A tyrosine ringed by binder side chains marks this site on the TrpR like protein YerC/YecD, from Bacteria candidate phyla.

Target: MKGKHLGKNNETFELYKAILKLKGLDECKRFFRDLCTLEEIIEISKRWQAVRLLAQDKSYLEIAKKTGLSTTTVARVAYWLYSGTGGYKLMLRRIKN

Starting 72-residue minibinder: QRRRRRRNRRRIRREDVQFFVDVVRPYRRYFANNPSARNTSEFEFFLNLLPMILDMMDDDVRREFFRLLRRQ

Predicted complex (target, then binder):
Amino acid sequence: MKGKHLGKNNETFELYKAILKLKGLDECKRFFRDLCTLEEIIEISKRWQAVRLLAQDKSYLEIAKKTGLSTTTVARVAYWLYSGTGGYKLMLRRIKN
Amino acid sequence: QRRRRRRNRRRIRREDVQFFVDVVRPYRRYFANNPSARNTSEFEFFLNLLPMILDMMDDDVRREFFRLLRRQ
């Protein structure tokens, strides 16, 4: 149960509402660049790349090498993909690319 | 012949075993040496990760995993 929370405090909910208001790629780039450090954006982007590579059935070692993520982080991404809240699976279905 | 489909659950293969040993061993070592850390989200992640990877292993792969894990 723990570690699978979707966030229940008012501040996380306000963040989700703001994200839902983004219109197109330019607004996403601007909002996340203001919100996050560059390093945070890169890390999140690598995690999404790892999700896509897992969906392509690439080996765990290959994923770590290609993304530059630690083995622990790749294992964590796999955990959330297979046993998480379905958020990665949901987005994979929507993109289908 | 009917092609065997992968279910929604990927199997951990023998070639992946060392990868997961290298993930698990530091967690096991850290929490053995730091009992107070067992109240953290890192411990929660470890407790959730281990059952998942074991469930994704066939019996022979699982035996090799534990054999390698014990070596250090």

That tyrosine, target Tyr60, meets binder Arg10 from a loop and Asp16, Phe19 and Phe20 from helix 1. The binder's helix 3 lies against target Ala75, Arg76, Tyr79 and Tyr82. All structures and outcomes here are computed, with no experimental confirmation. Each trial makes replacements in the parent, the best binder so far.

## Trial 1: Positions 6 and 45

Q: Would Arg6His with Phe45Leu help or hurt the predicted interaction?

A: Neither, really, so the parent stays. Loop position 6 has no lasting contact either way. In helix 3, Phe45 rests on target Arg76 and Tyr79, whereas leucine only grazes Arg76. The binder shifts, losing some contacts and gaining others, including a hydrogen bond from its Asp55 to target Ser83, which may compensate.

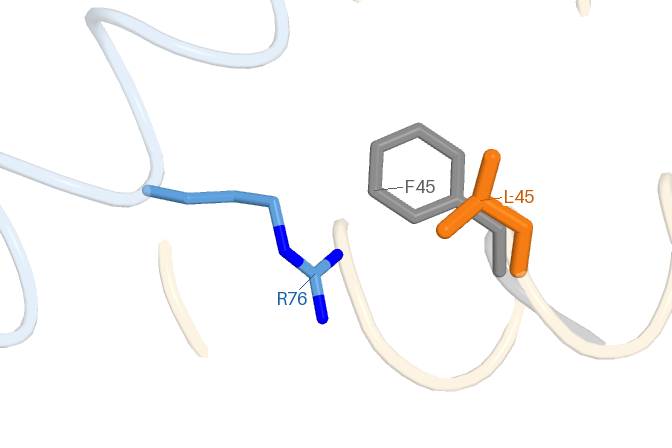
Phe45Leu beside target Arg76, with the old side chain gray, the new one orange and target residues blue. The close-ups each come from a single predicted structure, whose polar contacts are dashed; the discussion ignores those that don't recur across predictions.

## Trial 2: Positions 20 and 52

Q: With Phe20Tyr and Met52Ile, would the binder lose grip?

A: Yes, its predicted grip would loosen greatly. In the parent, Phe20 lies against target Tyr60, and Met52 spans target Tyr79 and Tyr82. An added hydroxyl or a branched side chain might fit poorly, but the variant cannot be placed reliably, leaving the cause open.

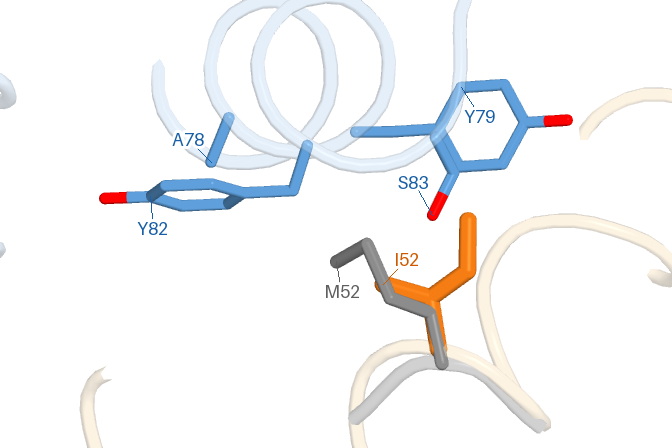
Met52Ile overlaid on the parent's pose, near target Tyr79 and Tyr82.

## Trial 3: Positions 28 and 41

Q: Can you tell me whether Arg28Leu with Ser41Asp improves affinity?

A: Yes, predicted affinity improves, and this becomes the parent. Neither position, in helices 1 and 3 respectively, steadily touches the target before or after, and binder Val23 loses contact with target Thr72. The contacts do not explain the gain.

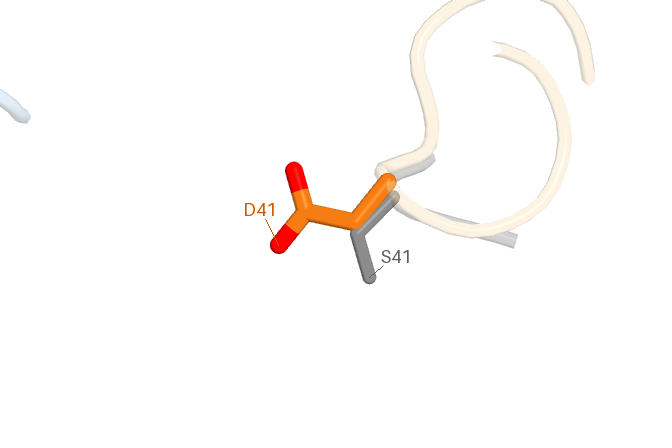
Ser41Asp, with no target residue close enough to draw.

## Trial 4: Positions 10, 12 and 15

Q: Do Arg10Tyr, Ile12Asn and Glu15Gln impair binding?

A: Yes, modelled binding is impaired. Binder Arg10 forms a salt bridge with target Asp57, hydrogen-bonds to the Lys58 backbone and leans on Tyr60 and Tyr82. Uncharged tyrosine keeps none of this, a plausible cost, though the light touches of binder Ile12 on target Tyr60 and binder Glu15 on target Ser59 also vanish.

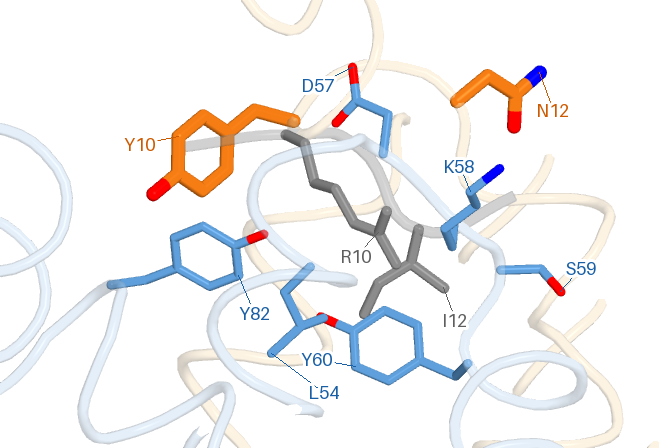
Arg10Tyr and Ile12Asn near target Asp57, Lys58, Tyr60 and Tyr82.

## Trial 5: Positions 49 and 52

Q: Is Leu49Phe with Met52Ser positive, negative or null for affinity?

A: Strongly positive in the prediction, and both carry forward. In helix 3, Phe49 keeps leucine's contact with target Ala75 and adds Tyr79, which Ser52 still touches. The binder shifts: its Arg10 disengages, Arg11 takes up target Tyr60 and Tyr82, and binder Ile12 settles against Tyr60. Perhaps the small serine makes room for the larger ring, but their contributions cannot be separated.

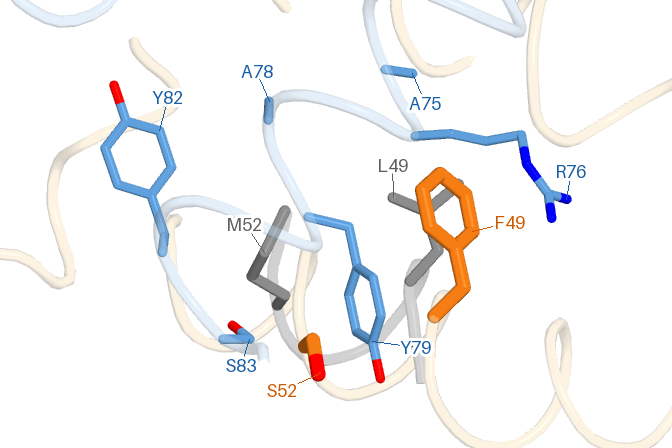
Leu49Phe and Met52Ser near target Ala75, Tyr79 and Tyr82.

## Trial 6: Positions 10, 48 and 52

Q: Would Arg10Pro, Asn48Asp and Ser52Met help or hurt?

A: They are predicted to hurt badly. Loop position 10 remains disengaged, while positions 48 and 52 both stay against target Tyr79. Methionine's bulk may be awkward near binder Phe49, but the contacts themselves offer no explanation.

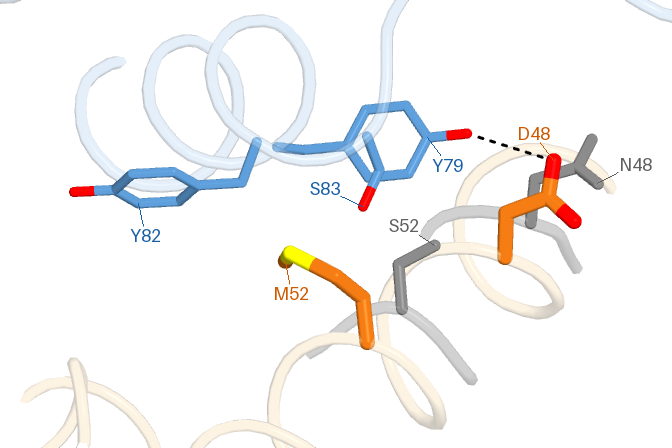
Ser52Met and Asn48Asp near target Tyr79, Tyr82 and Ser83.

## Trial 7: Positions 11, 19 and 42

Q: If we make Arg11Leu, Phe19Tyr and Glu42Gln, does the binder lose grip?

A: Yes, its modelled grip loosens sharply. Leu11 preserves arginine's backbone hydrogen bond to target Tyr60 and its contact with Tyr82. Binder Tyr19 trades packing against target Val74 for a hydrogen bond to the Thr71 backbone. Target Arg76 loses both its salt bridge to binder Glu42 and its hydrogen bond to binder Tyr27. Poorer nonpolar packing and lost charge pairing could each contribute.

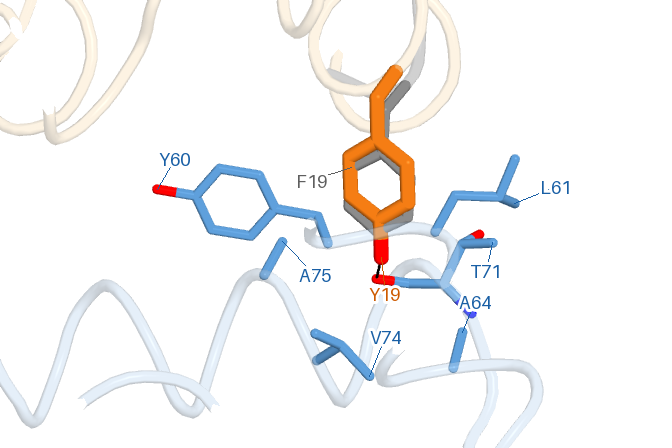
Phe19Tyr among target Tyr60, Leu61, Thr71 and Val74.

## Trial 8: Positions 42 and 48

Q: Could you tell me whether Glu42Tyr with Asn48Met improves affinity?

A: No, computed affinity drops steeply. Tyrosine cannot replace glutamate's salt bridge to target Arg76. Methionine merely brushes target Tyr79, where asparagine sits snugly, and binder Phe45 loses that ring too. Helix 3 seems to give up both charge pairing and fit.

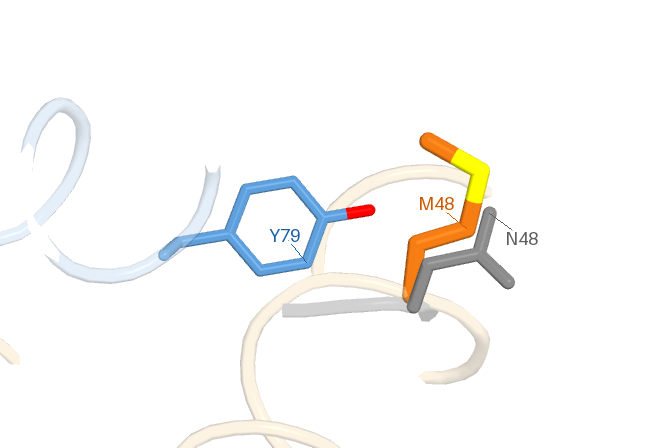
Asn48Met beside target Tyr79.

## Trial 9: Positions 11 and 20

Q: Does Arg11Phe with Phe20Ile impair binding?

A: Yes, predicted binding is severely impaired. The parent's Arg11 engages target Tyr60 and Tyr82, and its Phe20 spans target Tyr60 and Ala75. Isoleucine may lack the ring's reach, but without a trustworthy pose neither replacement can be singled out.

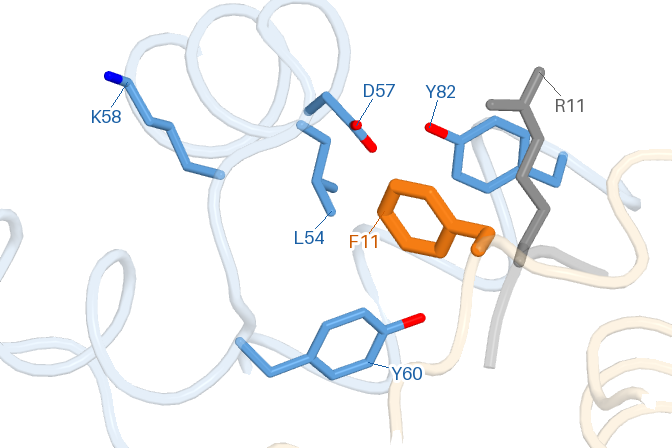
Arg11Phe near target Asp57, Tyr60 and Tyr82.

## Trial 10: Positions 39 and 56

Q: How would you rate Asn39Leu with Met56Val for affinity?

A: Strongly negative, as computed. Position 39, in helix 2, has no stable target contact either way. Binder Met56 reaches target Tyr82, and the shorter valine does not. The loop also rearranges, with Arg10 engaging as Arg11 and Ile12 let go, so the loss may extend beyond one side chain.

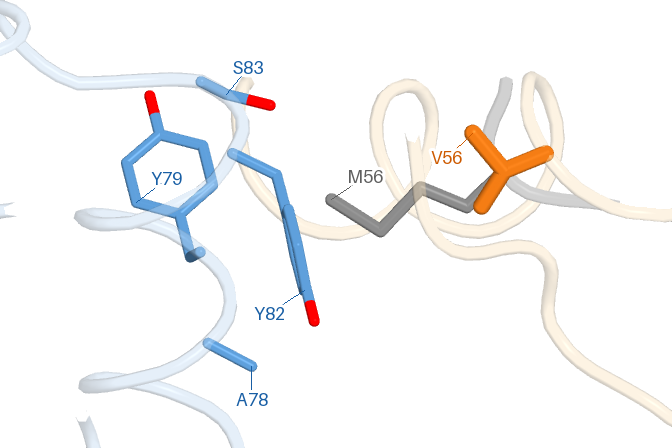
Met56Val near target Ala78, Tyr79 and Tyr82.

## Trial 11: Positions 20, 49 and 52

Q: Would Phe20Met, Phe49Leu and Ser52Met help or hurt?

A: They hurt the predicted interaction greatly. Met20 keeps target Tyr60 but loses Ala75. Binder Leu49 only skims target Ala75 and Tyr79, while Met52 stays on Tyr79. The pose shifts, and binder Arg10 again takes over from Arg11 and Ile12. Undoing trial 5 probably costs something, as may removing the ring at position 20.

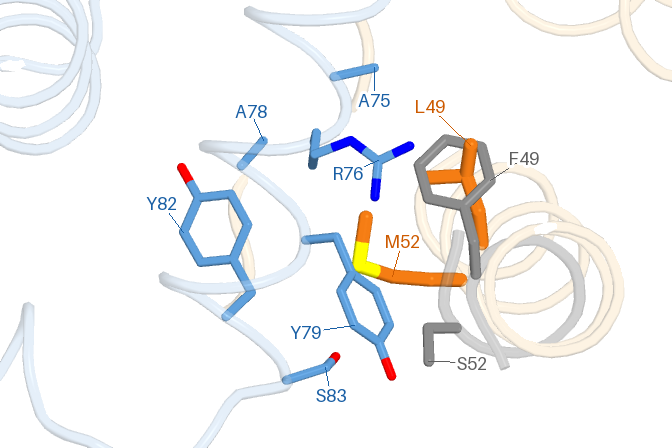
Ser52Met and Phe49Leu near target Ala75 and Tyr79.

## Trial 12: Positions 12, 16 and 42

Q: Would a variant with Ile12Leu, Asp16His and Glu42Asp lose grip?

A: Yes, its expected grip is far looser. The parent's Ile12 and Asp16 both touch target Tyr60, and its Glu42 pairs with target Arg76. Aspartate keeps that charge with less reach, but no dependable pose emerges to show which change matters.

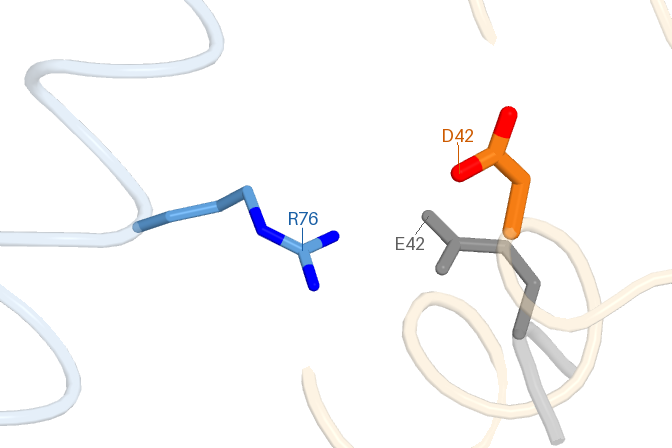
Glu42Asp beside target Arg76.

## Trial 13: Positions 27 and 41

Q: Can anyone tell me whether Tyr27Phe with Asp41Phe improves affinity?

A: No, predicted affinity falls a long way. In helix 1, Phe27 still meets target Thr72 but lacks the hydroxyl to hydrogen-bond with Arg76. That is a tempting explanation, yet position 41, although still out of contact, is part of trial 3's gain and may matter too.

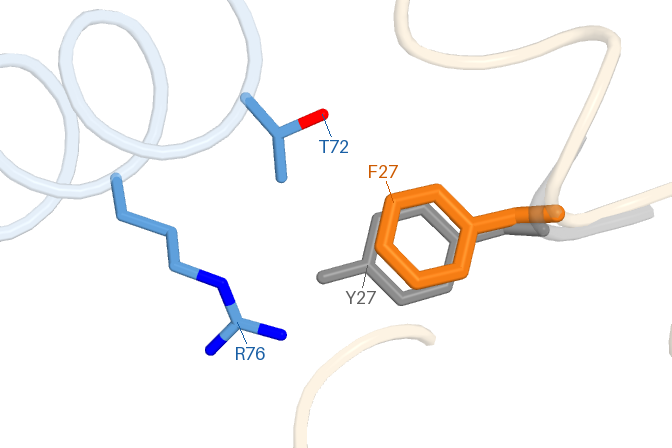
Tyr27Phe near target Thr72 and Arg76.

## Trial 14: Positions 10, 26 and 48

Q: Do Arg10Pro, Pro26Glu and Asn48Asp impair binding?

A: No, they improve modelled binding, giving a new parent. Pro10 stays off the target, and Asp48 keeps asparagine's contact with target Tyr79. In helix 1, Glu26 gains a hydrogen bond to target Thr72, where proline has no steady contact. Trial 6 shares this trial's parent, Arg10Pro and Asn48Asp, so the contrast suggests that Glu26 helps, Met52 harms, or both.

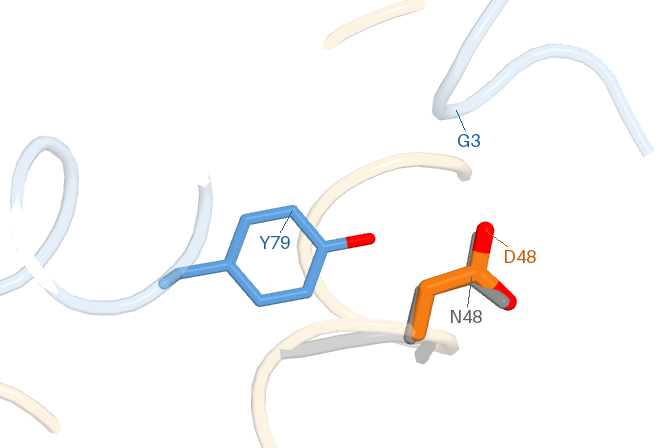
Asn48Asp near target Gly3 and Tyr79.

## Trial 15: Positions 9 and 49

Q: Is Arg9Leu with Phe49Leu positive, negative or null for predicted affinity?

A: Negative, most likely. Leucine removes the salt bridge from loop residue Arg9 to target Asp57. Binder Leu49 keeps target Tyr79 but loses Ala75, and binder Tyr27 loses its hydrogen bond to target Arg76. Both charge and packing may count.

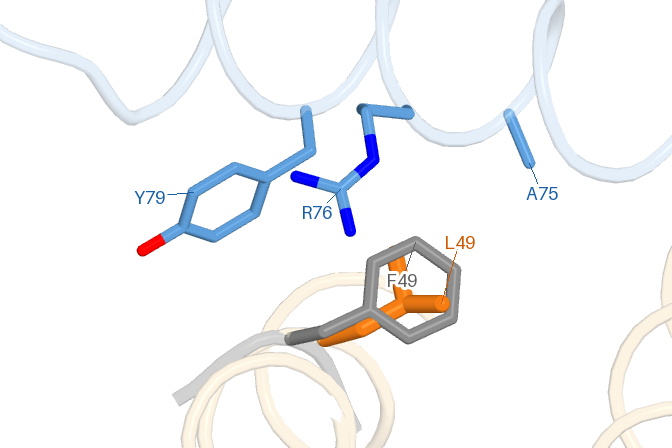
Phe49Leu near target Ala75, Arg76 and Tyr79.

## Trial 16: Positions 9 and 19

Q: Would Arg9Lys with Phe19Lys help or hurt?

A: They are predicted to hurt severely. Lys9 retains the charge that pairs with target Asp57. Binder Phe19, however, nestles among target Tyr60, Leu61, Thr71 and Val74, a largely nonpolar patch where burying lysine should be costly. This remains an inference, since the variant's placement is uncertain.

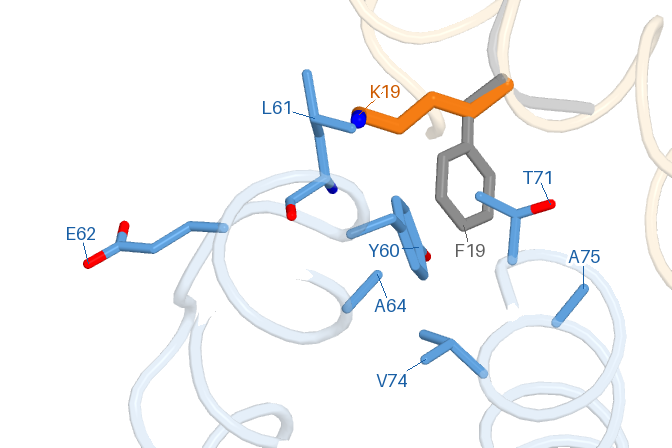
Phe19Lys overlaid on the parent's pose, among target Tyr60, Leu61, Thr71 and Val74.

## What the predictions favor

The best design comes from trial 14, with a confidently modelled interface and far better predicted binding than the start. It carries Arg10Pro, Pro26Glu, Arg28Leu, Ser41Asp, Asn48Asp, Leu49Phe and Met52Ser.

Final binder: QRRRRRRNRPRIRREDVQFFVDVVREYLRYFANNPSARNTDEFEFFLDFLPSILDMMDDDVRREFFRLLRRQ

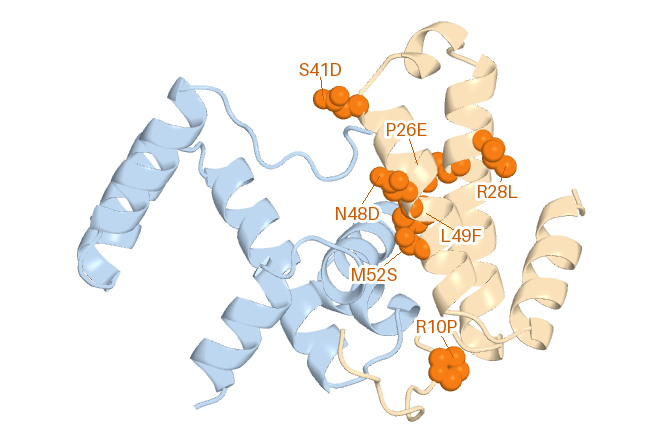
The final complex, with the target pale blue, the binder pale orange and side chains that differ from the start as orange spheres.

Because every trial combines replacements, preferences at single positions are inferred. The predictions favor a nonpolar center on helix 1, with Phe19, Phe20 and Val23 covering target Tyr60, Leu61, Thr71, Val74 and Ala75. On helix 3, they favor aromatic Phe49 paired with small Ser52 against target Tyr79, and a long Met56 reaching target Tyr82. Binder Phe45 tolerates leucine, at least in the starting design.

Around this center, they favor matched polar partners: binder Arg9 and Arg13 for target Asp57, binder Glu26 for target Thr72, and binder Tyr27 and Glu42 for target Arg76. They disfavor combinations that put polar groups at binder position 19, replace Phe20 or Phe49, restore bulk at 52, shorten Met56, or deprive target Asp57 and Arg76 of their partners.